The target was an acyl-CoA thioesterase from Alphaproteobacteria, or possibly one domain of it. Its binding site consisted of an exposed strand edge and the largely nonpolar helical surface beside it.

The target sequence: MPADANPAGDIFGGWLMAHMDMAAGIVAARHCKGRAATVAVEAMKFLQPVRVGDEVSVYADLVQTGRTSMTIDVEAWRRDRTGDERSRVTQARFIFVALDAERRSRVIPRSESEDASNQSQ

The starting binder, a 93-residue minibinder: MKRIEIKAFALRGSSLFDSEEERKEYLSLSKEERRKKFADIRIKILKSRGIELTEEDAEEVLKNAKELVDKITDEELKDGEFLVFVVREVDEQ

Co-folded model of the target and the binder:
Amino acid sequence: MPADANPAGDIFGGWLMAHMDMAAGIVAARHCKGRAATVAVEAMKFLQPVRVGDEVSVYADLVQTGRTSMTIDVEAWRRDRTGDERSRVTQARFIFVALDAERRSRVIPRSESEDASNQSQ
Amino acid sequence: MKRIEIKAFALRGSSLFDSEEERKEYLSLSKEERRKKFADIRIKILKSRGIELTEEDAEEVLKNAKELVDKITDEELKDGEFLVFVVREVDEQ
Repeated sequence: MPADANPAGDIFGGWLMAHMDMAAGIVAARHCKGRAATVAVEAMKFLQPVRVGDEVSVYADLVQTGRTSMTIDVEAWRRDRTGDERSRVTQARFIFVALDAERRSRVIPRSESEDASNQSQ
Repeated sequence: MKRIEIKAFALRGSSLFDSEEERKEYLSLSKEERRKKFADIRIKILKSRGIELTEEDAEEVLKNAKELVDKITDEELKDGEFLVFVVREVDEQ
């Protein structure tokens, strides 16, 4: 899977994308309390390669919930093992859809705390 | 809400093992045997890189190792590139 398996243009591109998707998938599955699947990746930025010896940190944050969808910002950072300098490798926005047991989209349950707020509701 | 952090280290396949003898021994194992051994290797690497692992962290590494072993080729274990990682839930606020 040479050229097409490495969209970031680096030696770890395939593994990095898989880890970003995994992080976003965990966030999505926890939020919707069930199965979720990636339906789109957008706003992709390829900033720096990952090199052997790097420490890599991937962070995933839920930024928006739709009726059946979840938007999750994911960013990956690298640091040379012996250095203090950190730099962003990749960032992207992942779109997940909550699924039922038949792999059809389903409505995402709402938080009970949103209903209890006097000032917001 | 909580955010997910993946802390990872970029390695060549040959760096997963302490020696060529260890790598050859690993390659002779069945897939079932590899799943446990691979998890042990990954835990050792994470600890050597200064990651403090709770029991929950170690169980997650074991779970992920089982999934990874089925996907990794012997060629990748010789010359491939790997992220050895742990998945954590961290507080955003």

The structures and binding effects described here all came from model predictions, and experiments might show something different.

The binder's first strand paired with the target strand running from G53 to D61. Binder I4 and I6 faced the helical surface, which stretched from target W15 to R30, and the binder's second strand covered more of it. Each variant was compared with the best design up to that point, the parent sequence.

The first variant, R3Y/F82I, was expected to hurt binding. Binder R3, on the first strand, had formed a salt bridge with target D61. Tyrosine still lay against target Y59 and D61 but could not pair charges, while isoleucine at 82 kept the contact with target W15. The missing salt bridge was a plausible cause, though the mutations were not tested separately.

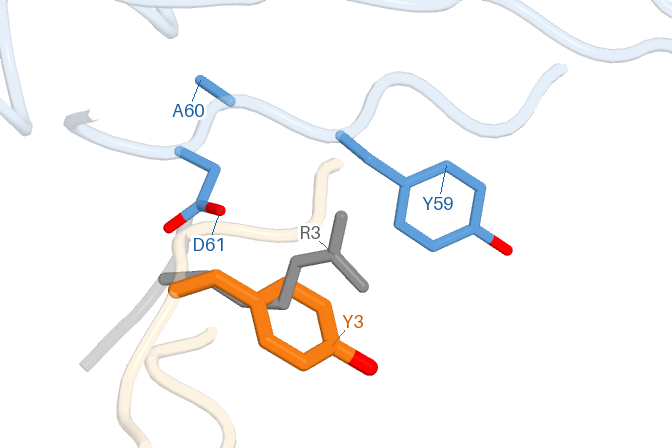
R3Y beside target Y59, A60 and D61, with the old side chain gray, the new one orange and target residues blue. Only one of the repeated predictions is pictured each time, with dashes for its possible hydrogen bonds; the text follows the consensus of the predictions, so the two can differ.

F9H was expected to hurt badly. Binder F9, further along the first strand, had rested against target E55, and with histidine the model found no reliable placement for the binder. The smaller, more polar ring may have covered that surface less well.

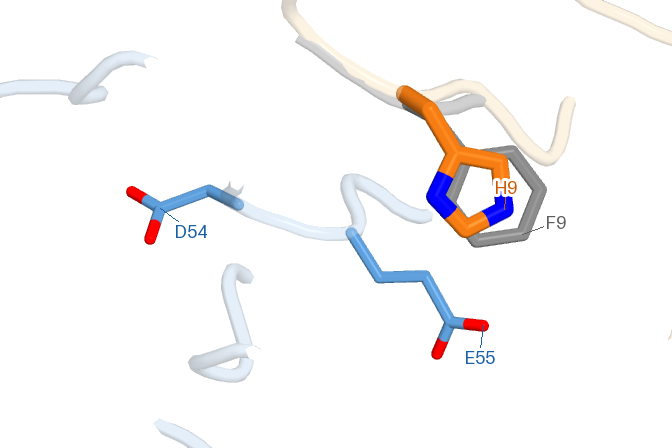
F9H near target D54 and E55.

For E5D, too, the expected harm was large. Binder E5 had lain against target Y59 and hydrogen-bonded to it, whereas the variant's binding mode was uncertain. Aspartate keeps the charge but is a carbon shorter and less suited to strands, so reach or strand stability may have suffered.

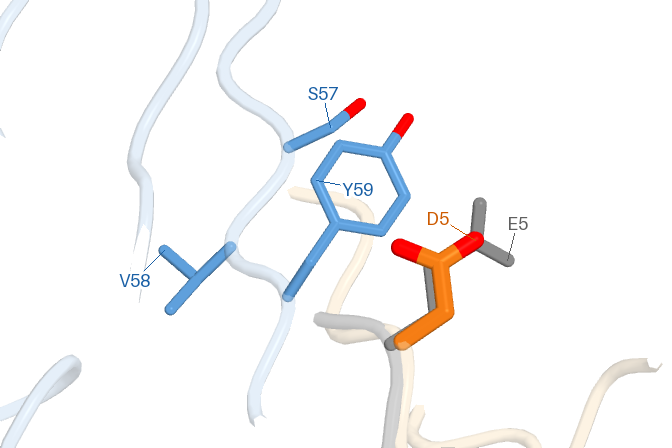
E5D alongside target S57, V58 and Y59.

Together, I6L/E89Q were expected to hurt. Leucine at binder position 6 kept the backbone bond to target V58 but lost touch with M22, and neighboring binder I4 lost target A23. On the second strand, glutamine at 89 gave up the salt bridge to target R30 and hardly reached it. Either mutation could have been responsible.

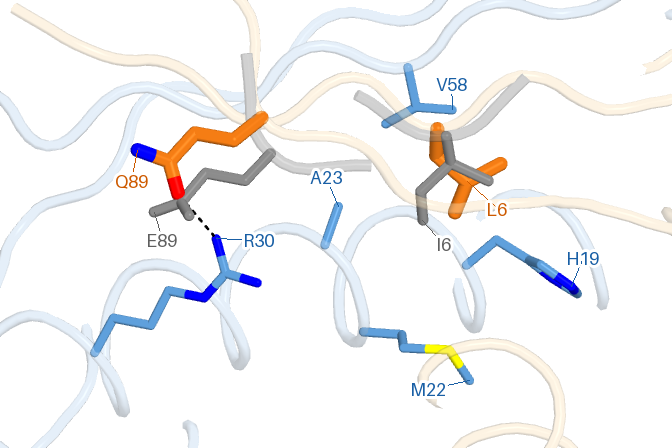
I6L/E89Q with target H19, M22, A23, R30 and V58.

I6T was expected to hurt severely. Binder I6 had nestled among target H19, M22, A23 and V58, and the threonine variant yielded no dependable complex. Threonine branches like isoleucine, but its hydroxyl was probably a poor match for these mostly nonpolar surroundings.

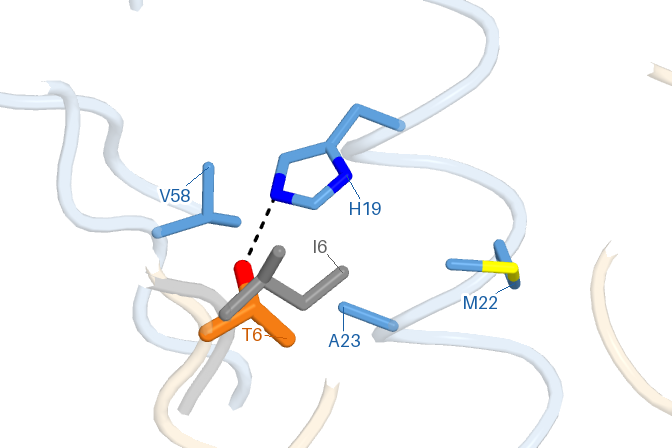
I6T among target H19, M22, A23 and V58.

The next mutation, E92R, was expected to help. In a loop near the binder's end, E92 had placed a negative charge close to target D61. Arginine turned that likely repulsion into a salt bridge, and this variant became the parent sequence.

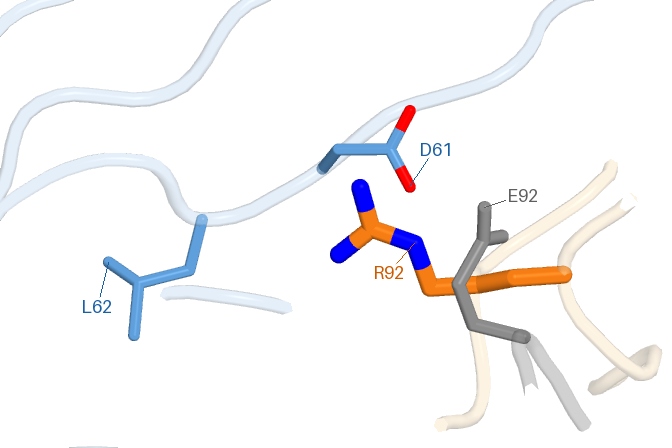
E92R next to target D61 and L62.

With E81S, the prediction was that binding would be hurt. Binder E81, on the second strand, had leaned on target I11 and F12 and made a backbone hydrogen bond to W15. Serine only grazed I11 and W15, suggesting it was too short to maintain that packing.

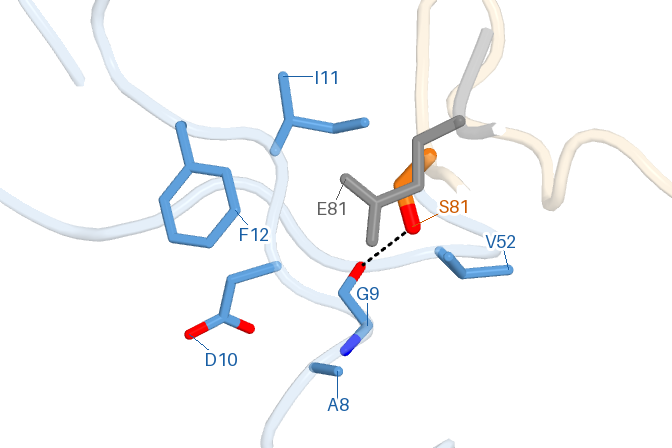
E81S near target D10, I11, F12 and V52.

F9D was expected to do considerable harm. The binder's ring against target E55 was gone, and no trustworthy arrangement of the complex emerged. Aspartate offers little surface for packing and may also have been repelled by the acidic target residues D54 and E55.

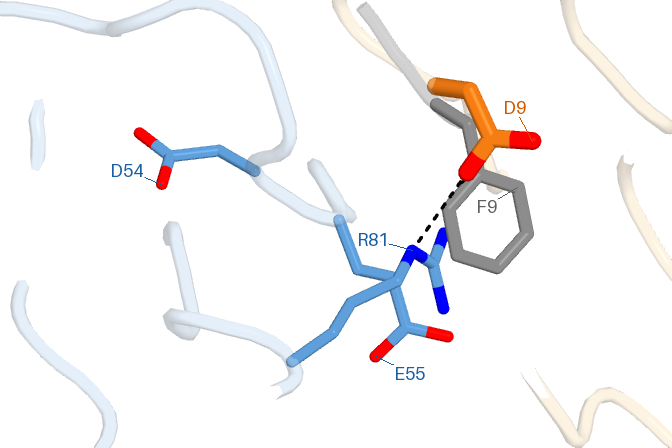
F9D with target D54, E55 and R81.

E81F was expected to hurt. The ring at binder position 81 kept target I11 and F12 and reached V52, but the backbone bond to W15 disappeared, as did binder K7's packing against target E55. Fitting in the bulky ring may have disturbed the surrounding contacts.

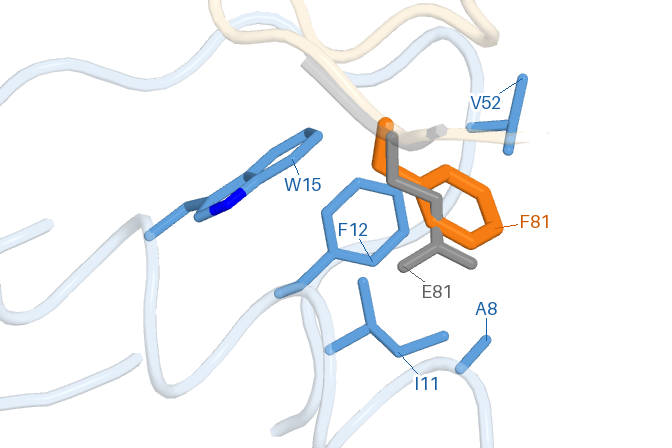
E81F near target I11, F12, W15 and V52.

A heavy loss of binding was expected from I4K/F82K. Binder I4 had sat against target A23, I26 and V27, and binder F82 had touched target W15 in the starting design. With both replaced, the binder could not be placed with confidence. Charges on these nonpolar surfaces were probably costly, though each lysine's share was unknown.

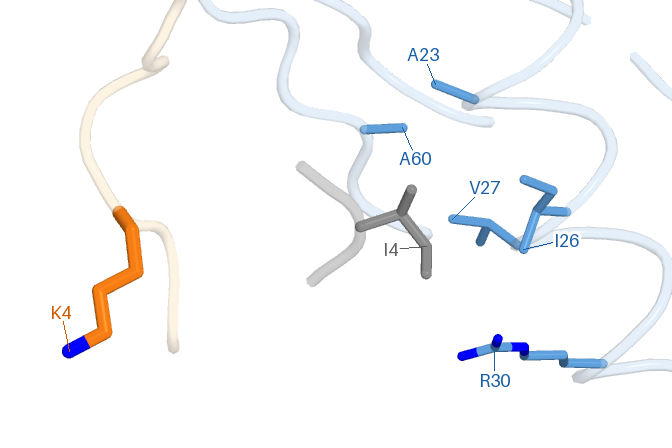
I4K, with the variant laid onto the earlier design's pose, near target A23, I26, V27, R30 and A60.

I4Q/F85L was likewise expected to hurt greatly, and its predicted structure was unreliable. Glutamine made binder position 4 polar, while leucine removed the second-strand ring that had covered target H19 and M22. The result again fitted a need for a hydrophobic residue at 4, without isolating it.

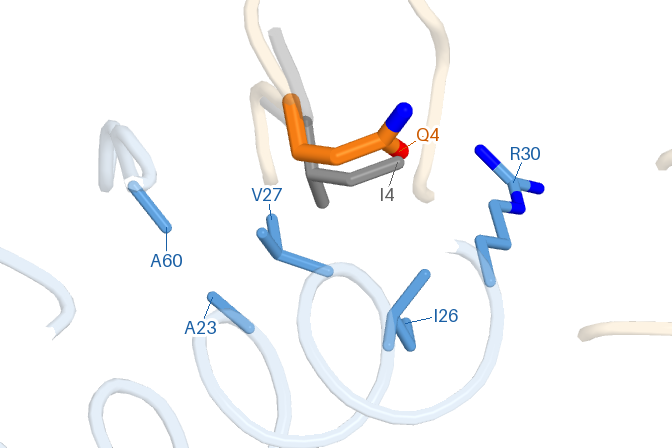
I4Q beside target A23, I26, V27, R30 and A60.

Next came I6A, which was expected to hurt sharply. In the parent sequence, binder I6 touched target H19, M22 and A23, but alanine gave no convincing bound structure. A lone methyl group probably left too much of that space empty, so being nonpolar did not seem sufficient.

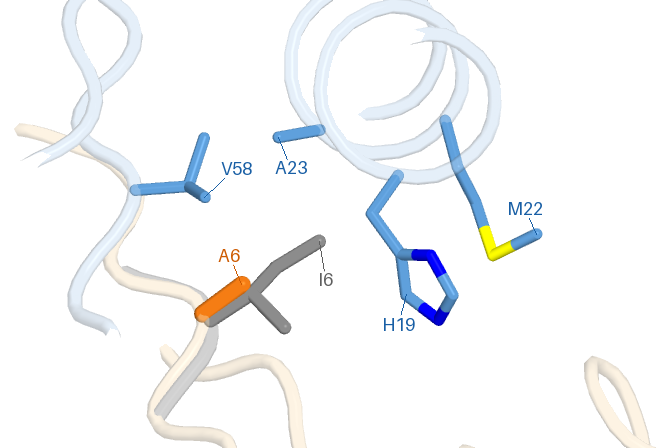
I6A among target H19, M22, A23 and V58.

The pair A65S/E89W was expected to help. Binder position 65, in the third helix, made no lasting target contact before or after. At 89, tryptophan traded the salt bridge with target R30 for packing against I26 and R30, and binder L68 gained contact with target W15. A broad ring suits a nonpolar patch bordered by arginine, making it the likelier contributor, although serine's role was not tested alone. Both mutations joined E92R in the parent sequence.

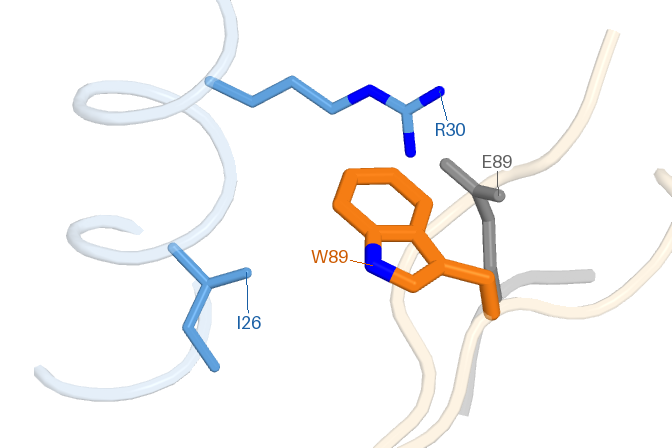
E89W against target I26 and R30.

A8W was expected to hurt a great deal. Binder A8, in the first strand, had contributed a backbone bond to target V56. Tryptophan kept it and added packing with target L16, H19, V50 and V56. However, binder R12 lost target V52, and binder L68 and E81 lost their packing and hydrogen bond, respectively, with target W15. The ring may have wedged the neighboring surfaces apart.

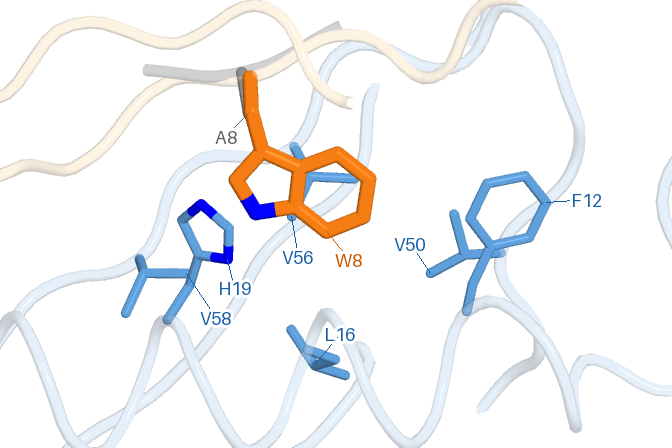
A8W amid target F12, L16, H19, V50, V56 and V58.

At the same position, A8G was expected to help. The backbone bond to target V56 remained, and binder L83 now touched V56 as well. Binder K7 lost its salt bridge to target E55 and hydrogen bond to S57, and binder A10 lost target F12. Removing the methyl group may have allowed a closer fit that outweighed those losses. Glycine was carried into the parent sequence.

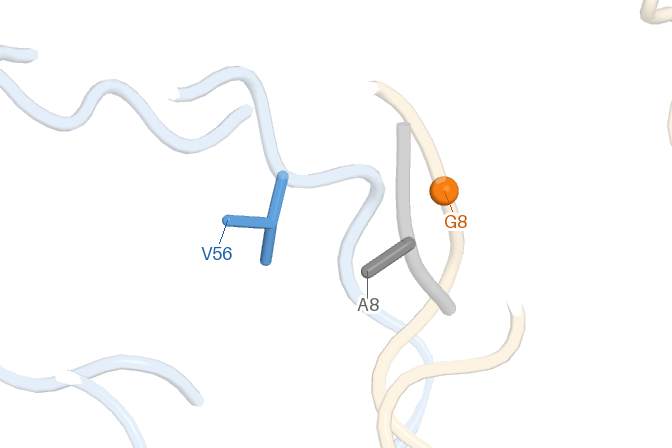
A8G opposite target V56.

I6V was expected to leave binding about the same. Like isoleucine in this parent sequence, valine touched target M22 and A23 and bonded to the V58 backbone, while binder E81 gained packing with target W15. Valine apparently preserved enough branched, nonpolar bulk, but with no advantage it was not adopted.

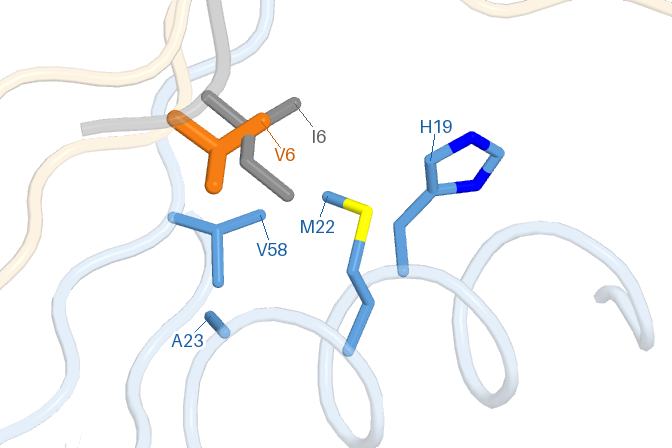
I6V among target H19, M22, A23 and V58.

No real change was expected from E81D either. By now, binder E81 only brushed target W15. Aspartate touched target I11 and restored the backbone bond to W15, yet these contacts did not translate into a predicted gain, and glutamate stayed.

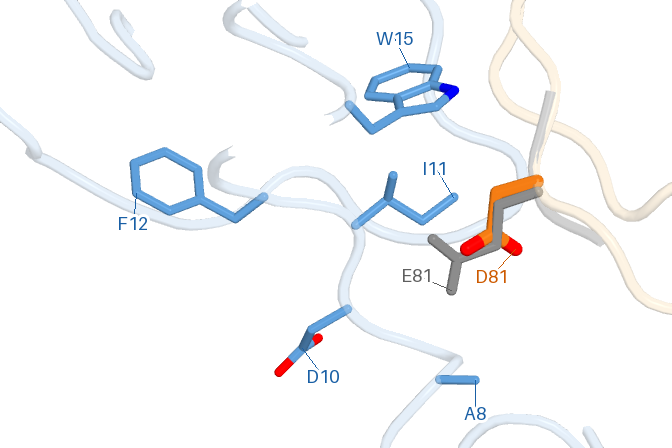
E81D near target D10, I11, F12 and W15.

Tried again in the current parent sequence, F9D was expected to hurt, though less than before. This time the binder could be placed, and the aspartate scarcely touched target D54 and E55. Binder A10 and E81 gained contact with target F12, which apparently did not make up for losing the ring's packing on E55.

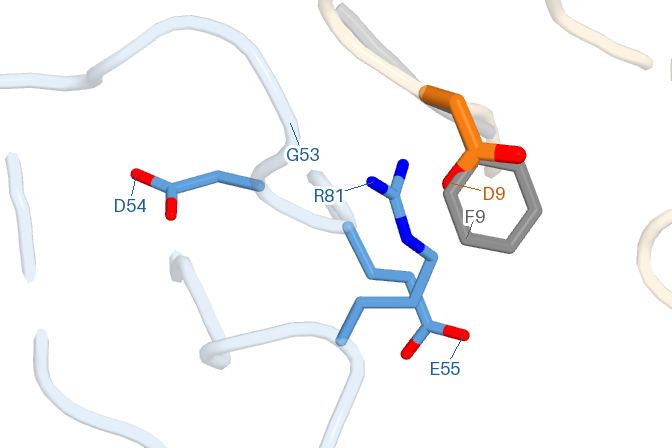
F9D beside target G53, D54, E55 and R81.

E81I was expected to make little difference. Where binder E81 had barely reached target W15, isoleucine made a backbone bond to it and lay against target I11 and V52. The contacts did not explain why this brought no benefit, and the parent sequence was retained.

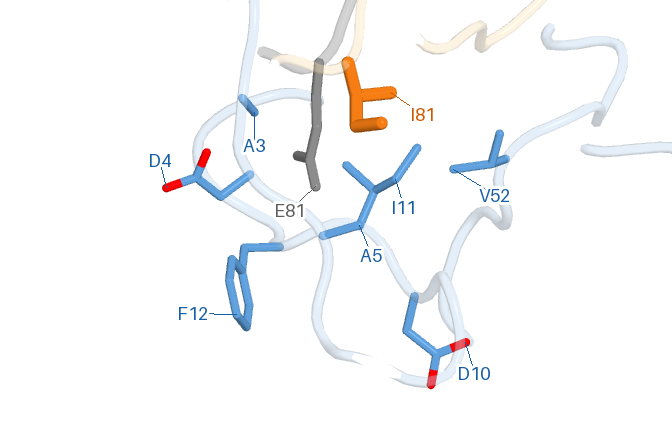
E81I near target D10, I11, F12 and V52.

The best design overall therefore carried A8G/A65S/E89W/E92R. It was predicted to bind far better than the starting design, with a confidently modelled interface.

The final sequence: MKRIEIKGFALRGSSLFDSEEERKEYLSLSKEERRKKFADIRIKILKSRGIELTEEDAEEVLKNSKELVDKITDEELKDGEFLVFVVRWVDRQ

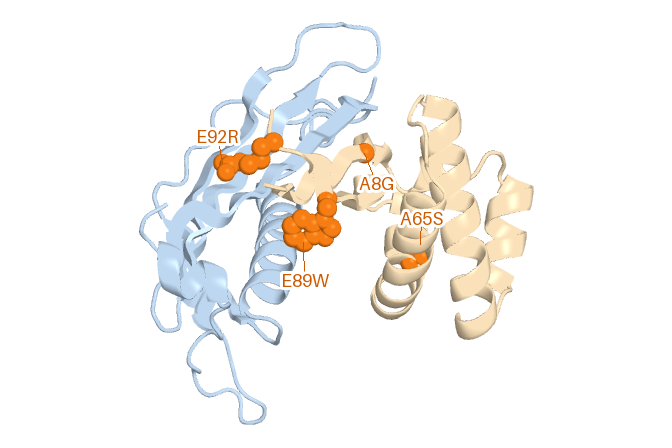
The final complex, with the target pale blue, the binder pale orange and side chains that differ from the start as orange spheres.

For this target, the predictions favored a binder strand paired with the exposed edge through backbone bonds at positions 4, 6, 8 and 10. Binder position 6 needed a branched hydrophobic residue, isoleucine or valine, against target M22 and A23. Isoleucine at 4 suited target A23, I26 and V27, although that evidence came from paired mutations. Position 8 did best with glycine, while glutamate at 5 and phenylalanine at 9 were preferred against target Y59 and E55.

Over the helix, the favored design placed binder L83 and F85 on the patch around target W15, H19 and M22, with tryptophan at 89 against target I26, V27 and R30. Near target D61, the predictions favored positive charge, from arginine at binder position 92 and probably at 3. Position 81 accepted aspartate or isoleucine in the later parent sequence, but serine and phenylalanine had fared worse earlier.

The predictions argued against bulk at binder position 8, alanine or threonine at 6, aspartate at 5, histidine or aspartate at 9, and probably polar residues at 4. Extra contacts alone were no guarantee of better predicted binding, especially when they came at the expense of neighboring ones.